User: The target is an ASCH domain-containing protein from Bacilli.

Target sequence: MPFISKDRDLKEWLEEVELSKSKLVPKRNMQRTKEGLVAGDVILMWRVNFGTFTTESIKPGMYPKYFEYSYGIDAPNNLEILIKEGYIKIDSIKDSLQHTTITNLKKFLKDNKVVGISKMKKEDVYTYIKDNFSEDELSKYIKVLGYSLTEKGKNTLSNNSDIIDKHPKKKF

Starting minibinder: MEEELSFLSEEDRKKVMKALKKKKKELKAGGKKSENEILFELVDEAAQILKSASDEDFMRAAYILYKLFDS

Co-folded model of the target and the binder:
Amino acid sequence: MPFISKDRDLKEWLEEVELSKSKLVPKRNMQRTKEGLVAGDVILMWRVNFGTFTTESIKPGMYPKYFEYSYGIDAPNNLEILIKEGYIKIDSIKDSLQHTTITNLKKFLKDNKVVGISKMKKEDVYTYIKDNFSEDELSKYIKVLGYSLTEKGKNTLSNNSDIIDKHPKKKF
Amino acid sequence: MEEELSFLSEEDRKKVMKALKKKKKELKAGGKKSENEILFELVDEAAQILKSASDEDFMRAAYILYKLFDS
Repeated sequence: MPFISKDRDLKEWLEEVELSKSKLVPKRNMQRTKEGLVAGDVILMWRVNFGTFTTESIKPGMYPKYFEYSYGIDAPNNLEILIKEGYIKIDSIKDSLQHTTITNLKKFLKDNKVVGISKMKKEDVYTYIKDNFSEDELSKYIKVLGYSLTEKGKNTLSNNSDIIDKHPKKKF
Repeated sequence: MEEELSFLSEEDRKKVMKALKKKKKELKAGGKKSENEILFELVDEAAQILKSASDEDFMRAAYILYKLFDS
């Protein structure tokens, strides 16, 4: 059975599928892998592996609708399960600095009375923040955290490349 | 609307209609579950009954069950 988030209106989804047919969840995407995952879990790990998937990416309305329409998963809930089961981790703030603009990081340093900011290159800013602030201090100012795959997640992704190969990819 | 399920086997049609009637009873009885949650459960039960059906036939059945559920 395809899974659609309880936060989505099932009646609206069934109407869209009836109208379009292109939103049918293939049965292959409802079958379990050796690890007990579904295709949508593998695609979520694939997206995390790009290094650009963050706590902003998983908010309602921000993640691709194909997780629901093509894969039948609740992407936020499935992400939480994948973290709990040890496939995906939430990065620390210090390991997430690349997800905040250098302009905003320099503004943070200026607001904290750091001098010589205009001379700092990107790597100087990262090093300074890592060396001079705690995670707790940073948490008041830097809210966006990255996700990354664990070793278990990387192995699982590589073991399920057939699912990734079948995923429609946008062409330019 | 029940005749719109004629593409299913008689056995499968009877099973999905039984599931529908059970869920409509649950909806009228009230409780903590929302209408949307009860409809999710109906569609999930239909998926188990129709596990041999094509994706197209299952989704068609789900749409018809949704319309009957809503009536």

Reply: All structures and binding outcomes here are computational estimates, and none has been measured.

User: Is a binder mutant with Leu39 to Phe, Ala62 to Gly and Lys67 to Arg likely to gain or lose affinity?

Reply: It is predicted to lose affinity, so the starting design remains the running best. Position 39 is in the binder's second helix, and 62 and 67 are in its third. Neither design can be placed reliably on the target, so contacts cannot explain the loss.

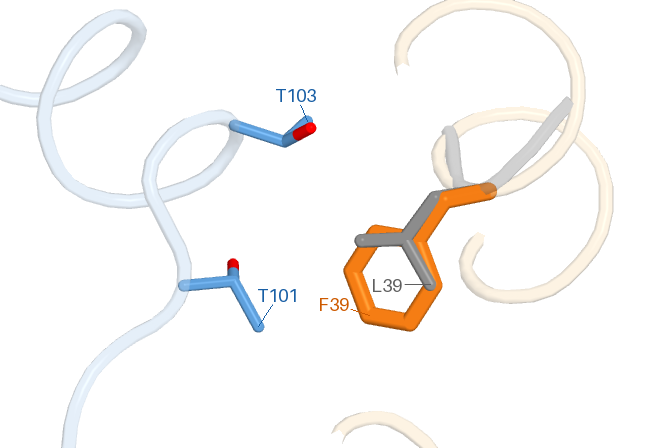
Leu39 to Phe near target Thr101 and Thr103, with the old side chain gray, the new one orange and target residues blue. Each close-up shows one of several predicted models, with close polar atoms joined by dashes; the text counts only contacts that most of the models share.

User: True or false: with Phe40 to His, the binder no longer binds as well as the running best.

Reply: False; it is predicted to bind better. The binder now has a well-defined pose, in which His40, on the second helix, rests against target Ile4 and Leu10 and hydrogen-bonds to the backbone of target Arg8. Histidine keeps a flat ring but adds nitrogens capable of hydrogen bonding, which plausibly helps anchor it to this loop. This mutant becomes the running best.

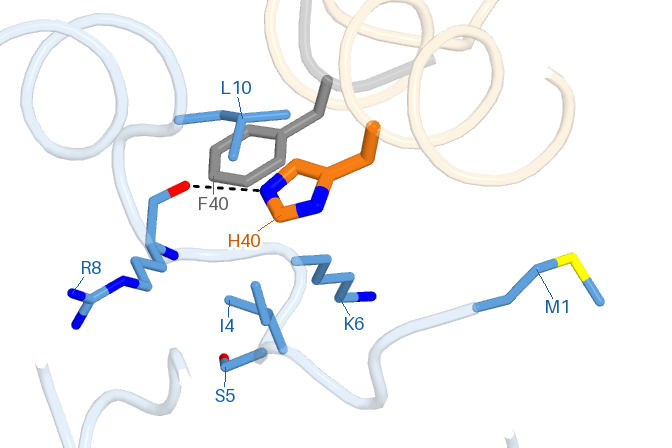
Phe40 to His, with target Ile4, Lys6, Arg8 and Leu10.

User: Would the Leu50 to Met mutant outcompete the running best?

Reply: No, it is expected to lose. Leu50, late in the second helix, hydrogen-bonds through its backbone to target Lys27, whereas Met50 has no lasting contact. Binder Phe58 also picks up target Met1. Methionine offers the same backbone, so the lost bond suggests a shift in how the binder sits.

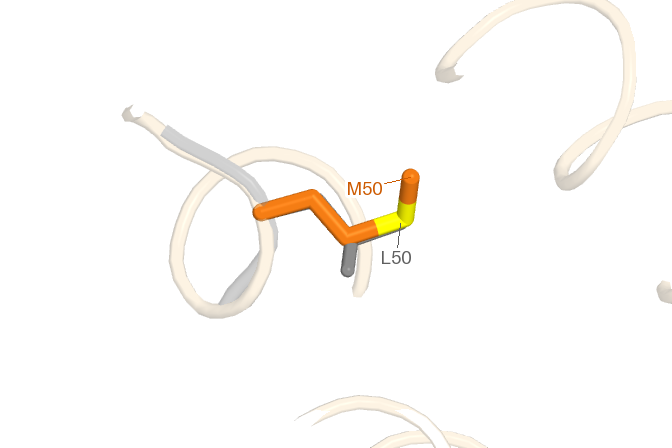
Leu50 to Met, with no target residue near enough to draw.

User: Can a mutant with Phe58 to Met, Tyr66 to His and Lys67 to Arg out-bind the running best?

Reply: No, its predicted binding falls short. Along the third helix, position 58 trades target Met30 for Met1, and His66 keeps tyrosine's contacts with target Lys11, Leu14 and Glu15. Arg67 only grazes target Glu15, where lysine makes a salt bridge, and binder Tyr63 loses its hydrogen bond to that glutamate. This may outweigh the new packing of binder Val43 and Met59 against target Met1.

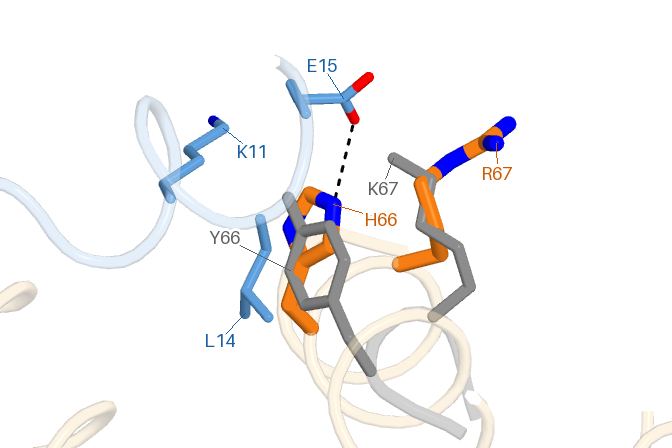
Tyr66 to His and Lys67 to Arg, with target Lys11, Leu14 and Glu15.

User: Is affinity likely to rise or fall with Glu35 to Leu, Leu39 to Ala and Met59 to Tyr?

Reply: It is predicted to fall. In the running best, Glu35 on the second helix forms a salt bridge with target Lys11, Leu39 lies against target Leu10 and Lys11, and Met59 on the third helix nestles among target Trp13, Val17 and Leu24. The mutant has no dependable pose. The lost charge, the shortened side chain or the bulky ring could each be responsible.

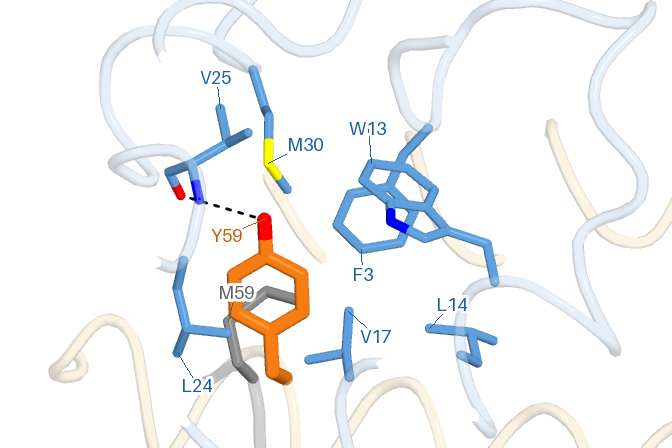
Met59 to Tyr, with target Trp13, Leu14, Val17 and Leu24.

User: True or false: Gln48 to Arg weakens binding relative to the running best.

Reply: True, it is modelled to bind less well. Gln48, on the second helix, only brushes target Met1, yet with arginine the binder's placement becomes uncertain. So light a contact does not explain the result.

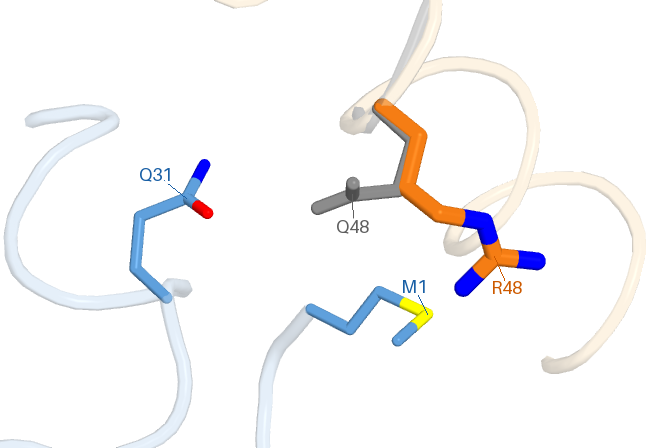
Gln48 to Arg, overlaid on the earlier pose with target Met1 and Gln31.

User: Would a mutant with Ala47 to Gly, Lys51 to Arg and Ala62 to Ser outcompete the running best?

Reply: No, by prediction it would lose. Lys51, in the loop after the second helix, has a backbone hydrogen bond to target Lys27 that Arg51 lacks. Gly47 gains a faint touch on target Met1, which binder Phe58 now packs against, and position 62 skims target Leu14 either way. The lost bond may matter, as may replacing helix-friendly alanines.

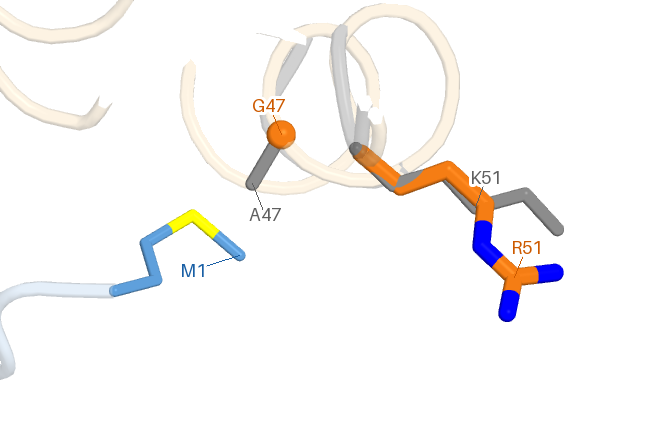
Lys51 to Arg and Ala47 to Gly, with target Met1.

User: Can the Tyr66 to Arg mutant out-bind the running best?

Reply: No, its computed binding falls short. Tyr66 lies across target Lys11, Leu14 and Glu15 and hydrogen-bonds to the glutamate, while the mutant finds no reliable pose. Arginine could in principle pair with that glutamate, but it probably covers the leucine less well than a ring does, and it brings positive charge near the lysine.

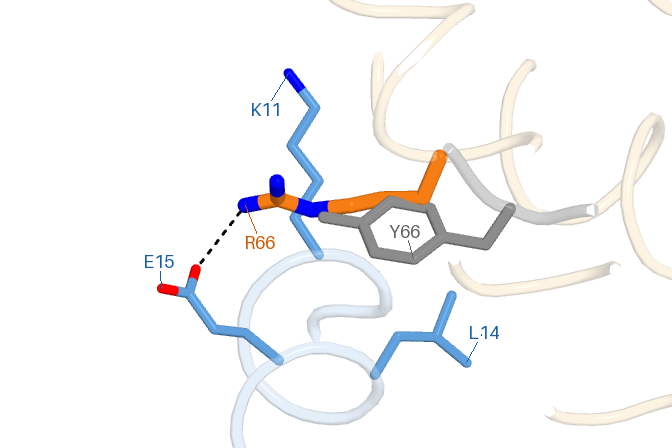
Tyr66 to Arg, with target Lys11, Leu14 and Glu15.

User: Assess whether His40 to Phe, Lys51 to Trp and Glu56 to Asp together raise or lower affinity.

Reply: They lower predicted affinity sharply. The running best has His40 bonded to the backbone of target Arg8, Lys51 bonded to target Lys27, and third-helix Glu56 against target Leu24. The mutant cannot be placed with confidence. Restoring phenylalanine undoes the earlier gain and probably contributes, though the other swaps may add to the loss.

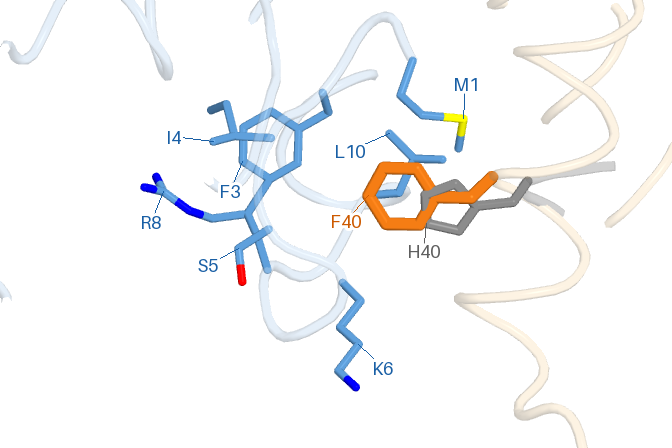
His40 to Phe, with target Ile4, Lys6, Arg8 and Leu10.

User: True or false: with Glu35 to Val, Gln48 to Trp and Lys51 to Arg, the binder no longer matches the running best.

Reply: True, it is expected to bind less well. Valine cannot reproduce Glu35's salt bridge to target Lys11, tryptophan adds bulk beside target Met1, and Arg51 alters the loop that meets target Lys27. With the new pose uncertain, these remain only possible causes.

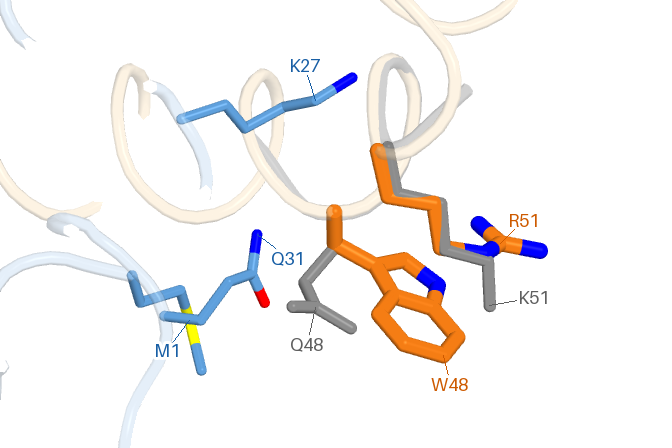
Lys51 to Arg and Gln48 to Trp, overlaid on the earlier pose with target Met1, Lys27 and Gln31.

User: Would the Tyr63 to Lys mutant outcompete the running best?

Reply: No, it is predicted to lose by a wide margin. Tyr63, on the third helix, presses against target Leu14, Glu15 and Glu18 and hydrogen-bonds to Glu15. With lysine, no clear pose emerges. A positive charge might seem suited to those glutamates, but the site apparently prefers tyrosine's broad ring and hydroxyl.

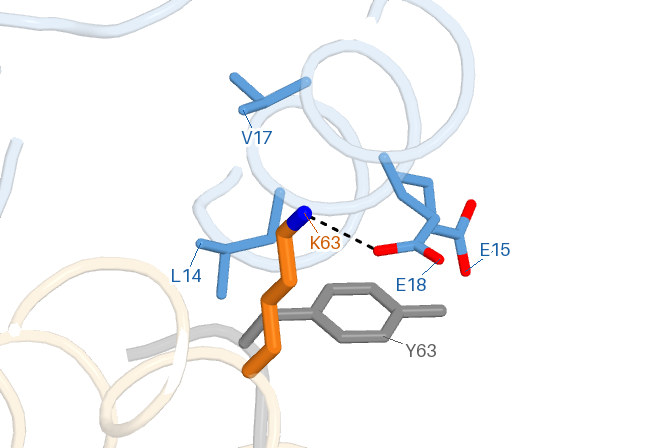
Tyr63 to Lys, with target Leu14, Glu15, Val17 and Glu18.

User: Can a mutant with Glu35 to Asp, Leu39 to Phe and Glu56 to Arg out-bind the running best?

Reply: No, its modelled binding falls far short. Its placement is unresolved, so the causes are tentative. The shorter Asp35 may struggle to reach target Lys11, Phe39 may crowd target Leu10 and Lys11, and Arg56 reverses the charge of a side chain that leans on target Leu24.

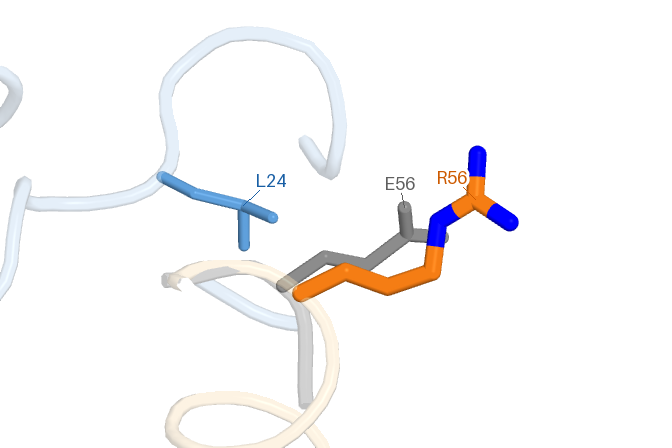
Glu56 to Arg, overlaid on the earlier pose with target Leu24.

User: Is a mutant with Ala47 to Arg, Ser52 to Asp and Asp55 to Asn likely to gain or lose affinity?

Reply: It is predicted to gain a great deal. Where Ala47 makes no consistent contact, the longer Arg47 reaches target Met1 and hydrogen-bonds to the backbone of target Pro2. In the binder's loop, Asp52 gives up serine's light touch on target Lys27.

On the third helix, Asp55 meets target Pro26 and Lys27 and bonds to the latter's backbone. Asn55 instead sits against target Met1, Pro2 and Leu24 and bonds to the backbone of target Leu24 and Val25. Its amide can donate as well as accept hydrogen bonds, which may suit this loop. Binder Phe58 and Met59 also gain packing on target Met1 and Pro2, respectively. No swap can be credited alone, and all three join His40 in the new running best.

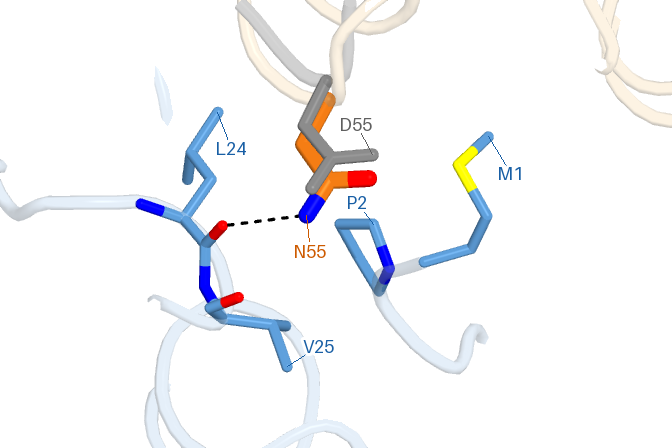
Asp55 to Asn, with target Met1, Pro2, Leu24 and Val25.

User: True or false: with Leu39 to Phe, His40 to Met and Phe58 to Tyr, binding drops below that of the running best.

Reply: True, predicted binding is far weaker. In the running best, Leu39 contacts target Leu10 and Lys11, His40 contacts target Lys6 and Leu10, and Phe58 contacts target Met1. The mutant lacks a trustworthy pose. Methionine cannot replace histidine's hydrogen bond to target Arg8, a plausible cause, though the larger side chains at 39 and 58 may also interfere.

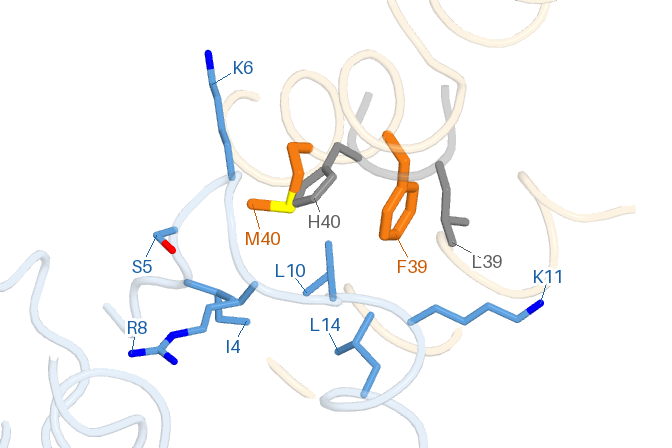
His40 to Met and Leu39 to Phe, with target Lys6, Arg8, Leu10 and Lys11.

User: Would a mutant with Asp44 to His, Met59 to Asp and Asp70 to Glu outcompete the running best?

Reply: No, it is expected to lose heavily. Asp44 on the second helix just grazes target Lys6, Asp70 on the third forms a salt bridge with target Lys11, and Met59 sits among target Pro2, Trp13, Val17 and Leu24. The mutant's pose is unclear. Burying a charge in that hydrophobic patch is probably costly, but that swap is not tested alone.

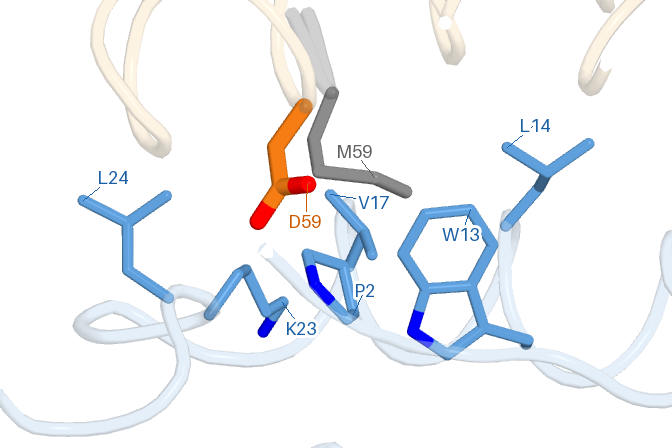
Met59 to Asp, with target Pro2, Trp13, Val17 and Leu24.

User: Can a mutant with Leu39 to Met, His40 to Lys and Met59 to Gln out-bind the running best?

Reply: No, it falls far short in the predictions, and no settled pose remains. Flexible chains replace the leucine and histidine around target Leu10, and a polar amide replaces methionine's hydrophobic tip beside target Trp13 and Val17. Either region could account for the loss.

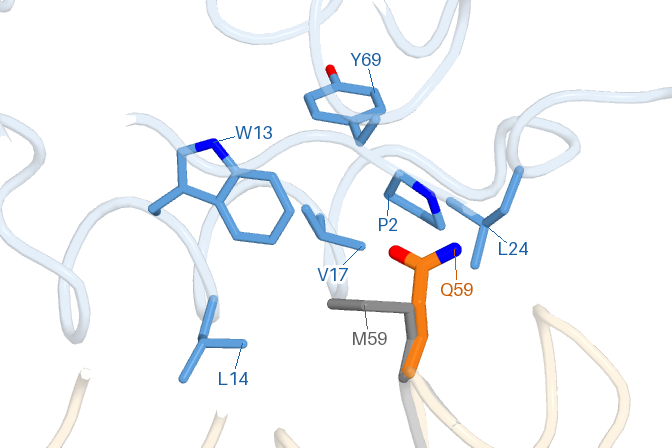
Met59 to Gln, overlaid on the earlier pose with target Pro2, Trp13, Val17 and Leu24.

User: Which design is best overall, and what does this target want from a binder?

Reply: The best carries Phe40 to His, Ala47 to Arg, Ser52 to Asp and Asp55 to Asn. It has a confidently modelled interface and is predicted to bind far better than the start.

Its sequence: MEEELSFLSEEDRKKVMKALKKKKKELKAGGKKSENEILHELVDEARQILKDASNEDFMRAAYILYKLFDS

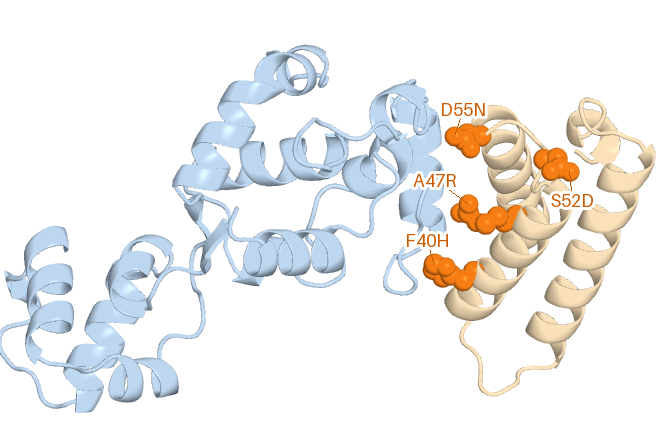
The final complex, with the target pale blue, the binder pale orange and side chains that differ from the start as orange spheres.

The predictions favor a binder whose second and third helices cover the target's helix from Leu10 to Glu18 and hydrogen-bond to the backbone of nearby target loops. His40 has the clearest support as a backbone partner. Arg47 and Asn55 play similar roles, though their benefit appears only jointly with Asp52, and Asn36 does so too but is never varied.

For packing, the predictions favor tyrosines at binder positions 63 and 66, covering target Leu14 and bonding to target Glu15. Hydrophobic side chains supply much of the rest: Met59 against target Pro2, Trp13, Val17 and Leu24, Leu39 and Val43 against target Leu10, and Phe58 against target Met1. Among the binder's charged residues, Glu35 and Asp70 pair with target Lys11, Lys67 pairs with target Glu15, and Glu56 leans on target Leu24.

The swaps most clearly to avoid are Tyr63 to Lys, Tyr66 to Arg, Gln48 to Arg and Leu50 to Met, each of which lowers predicted affinity alone. The predictions also disfavor giving up His40. Every mutant that replaces binder Glu35, Leu39 or Met59 fares worse too, although that evidence comes only from combined swaps.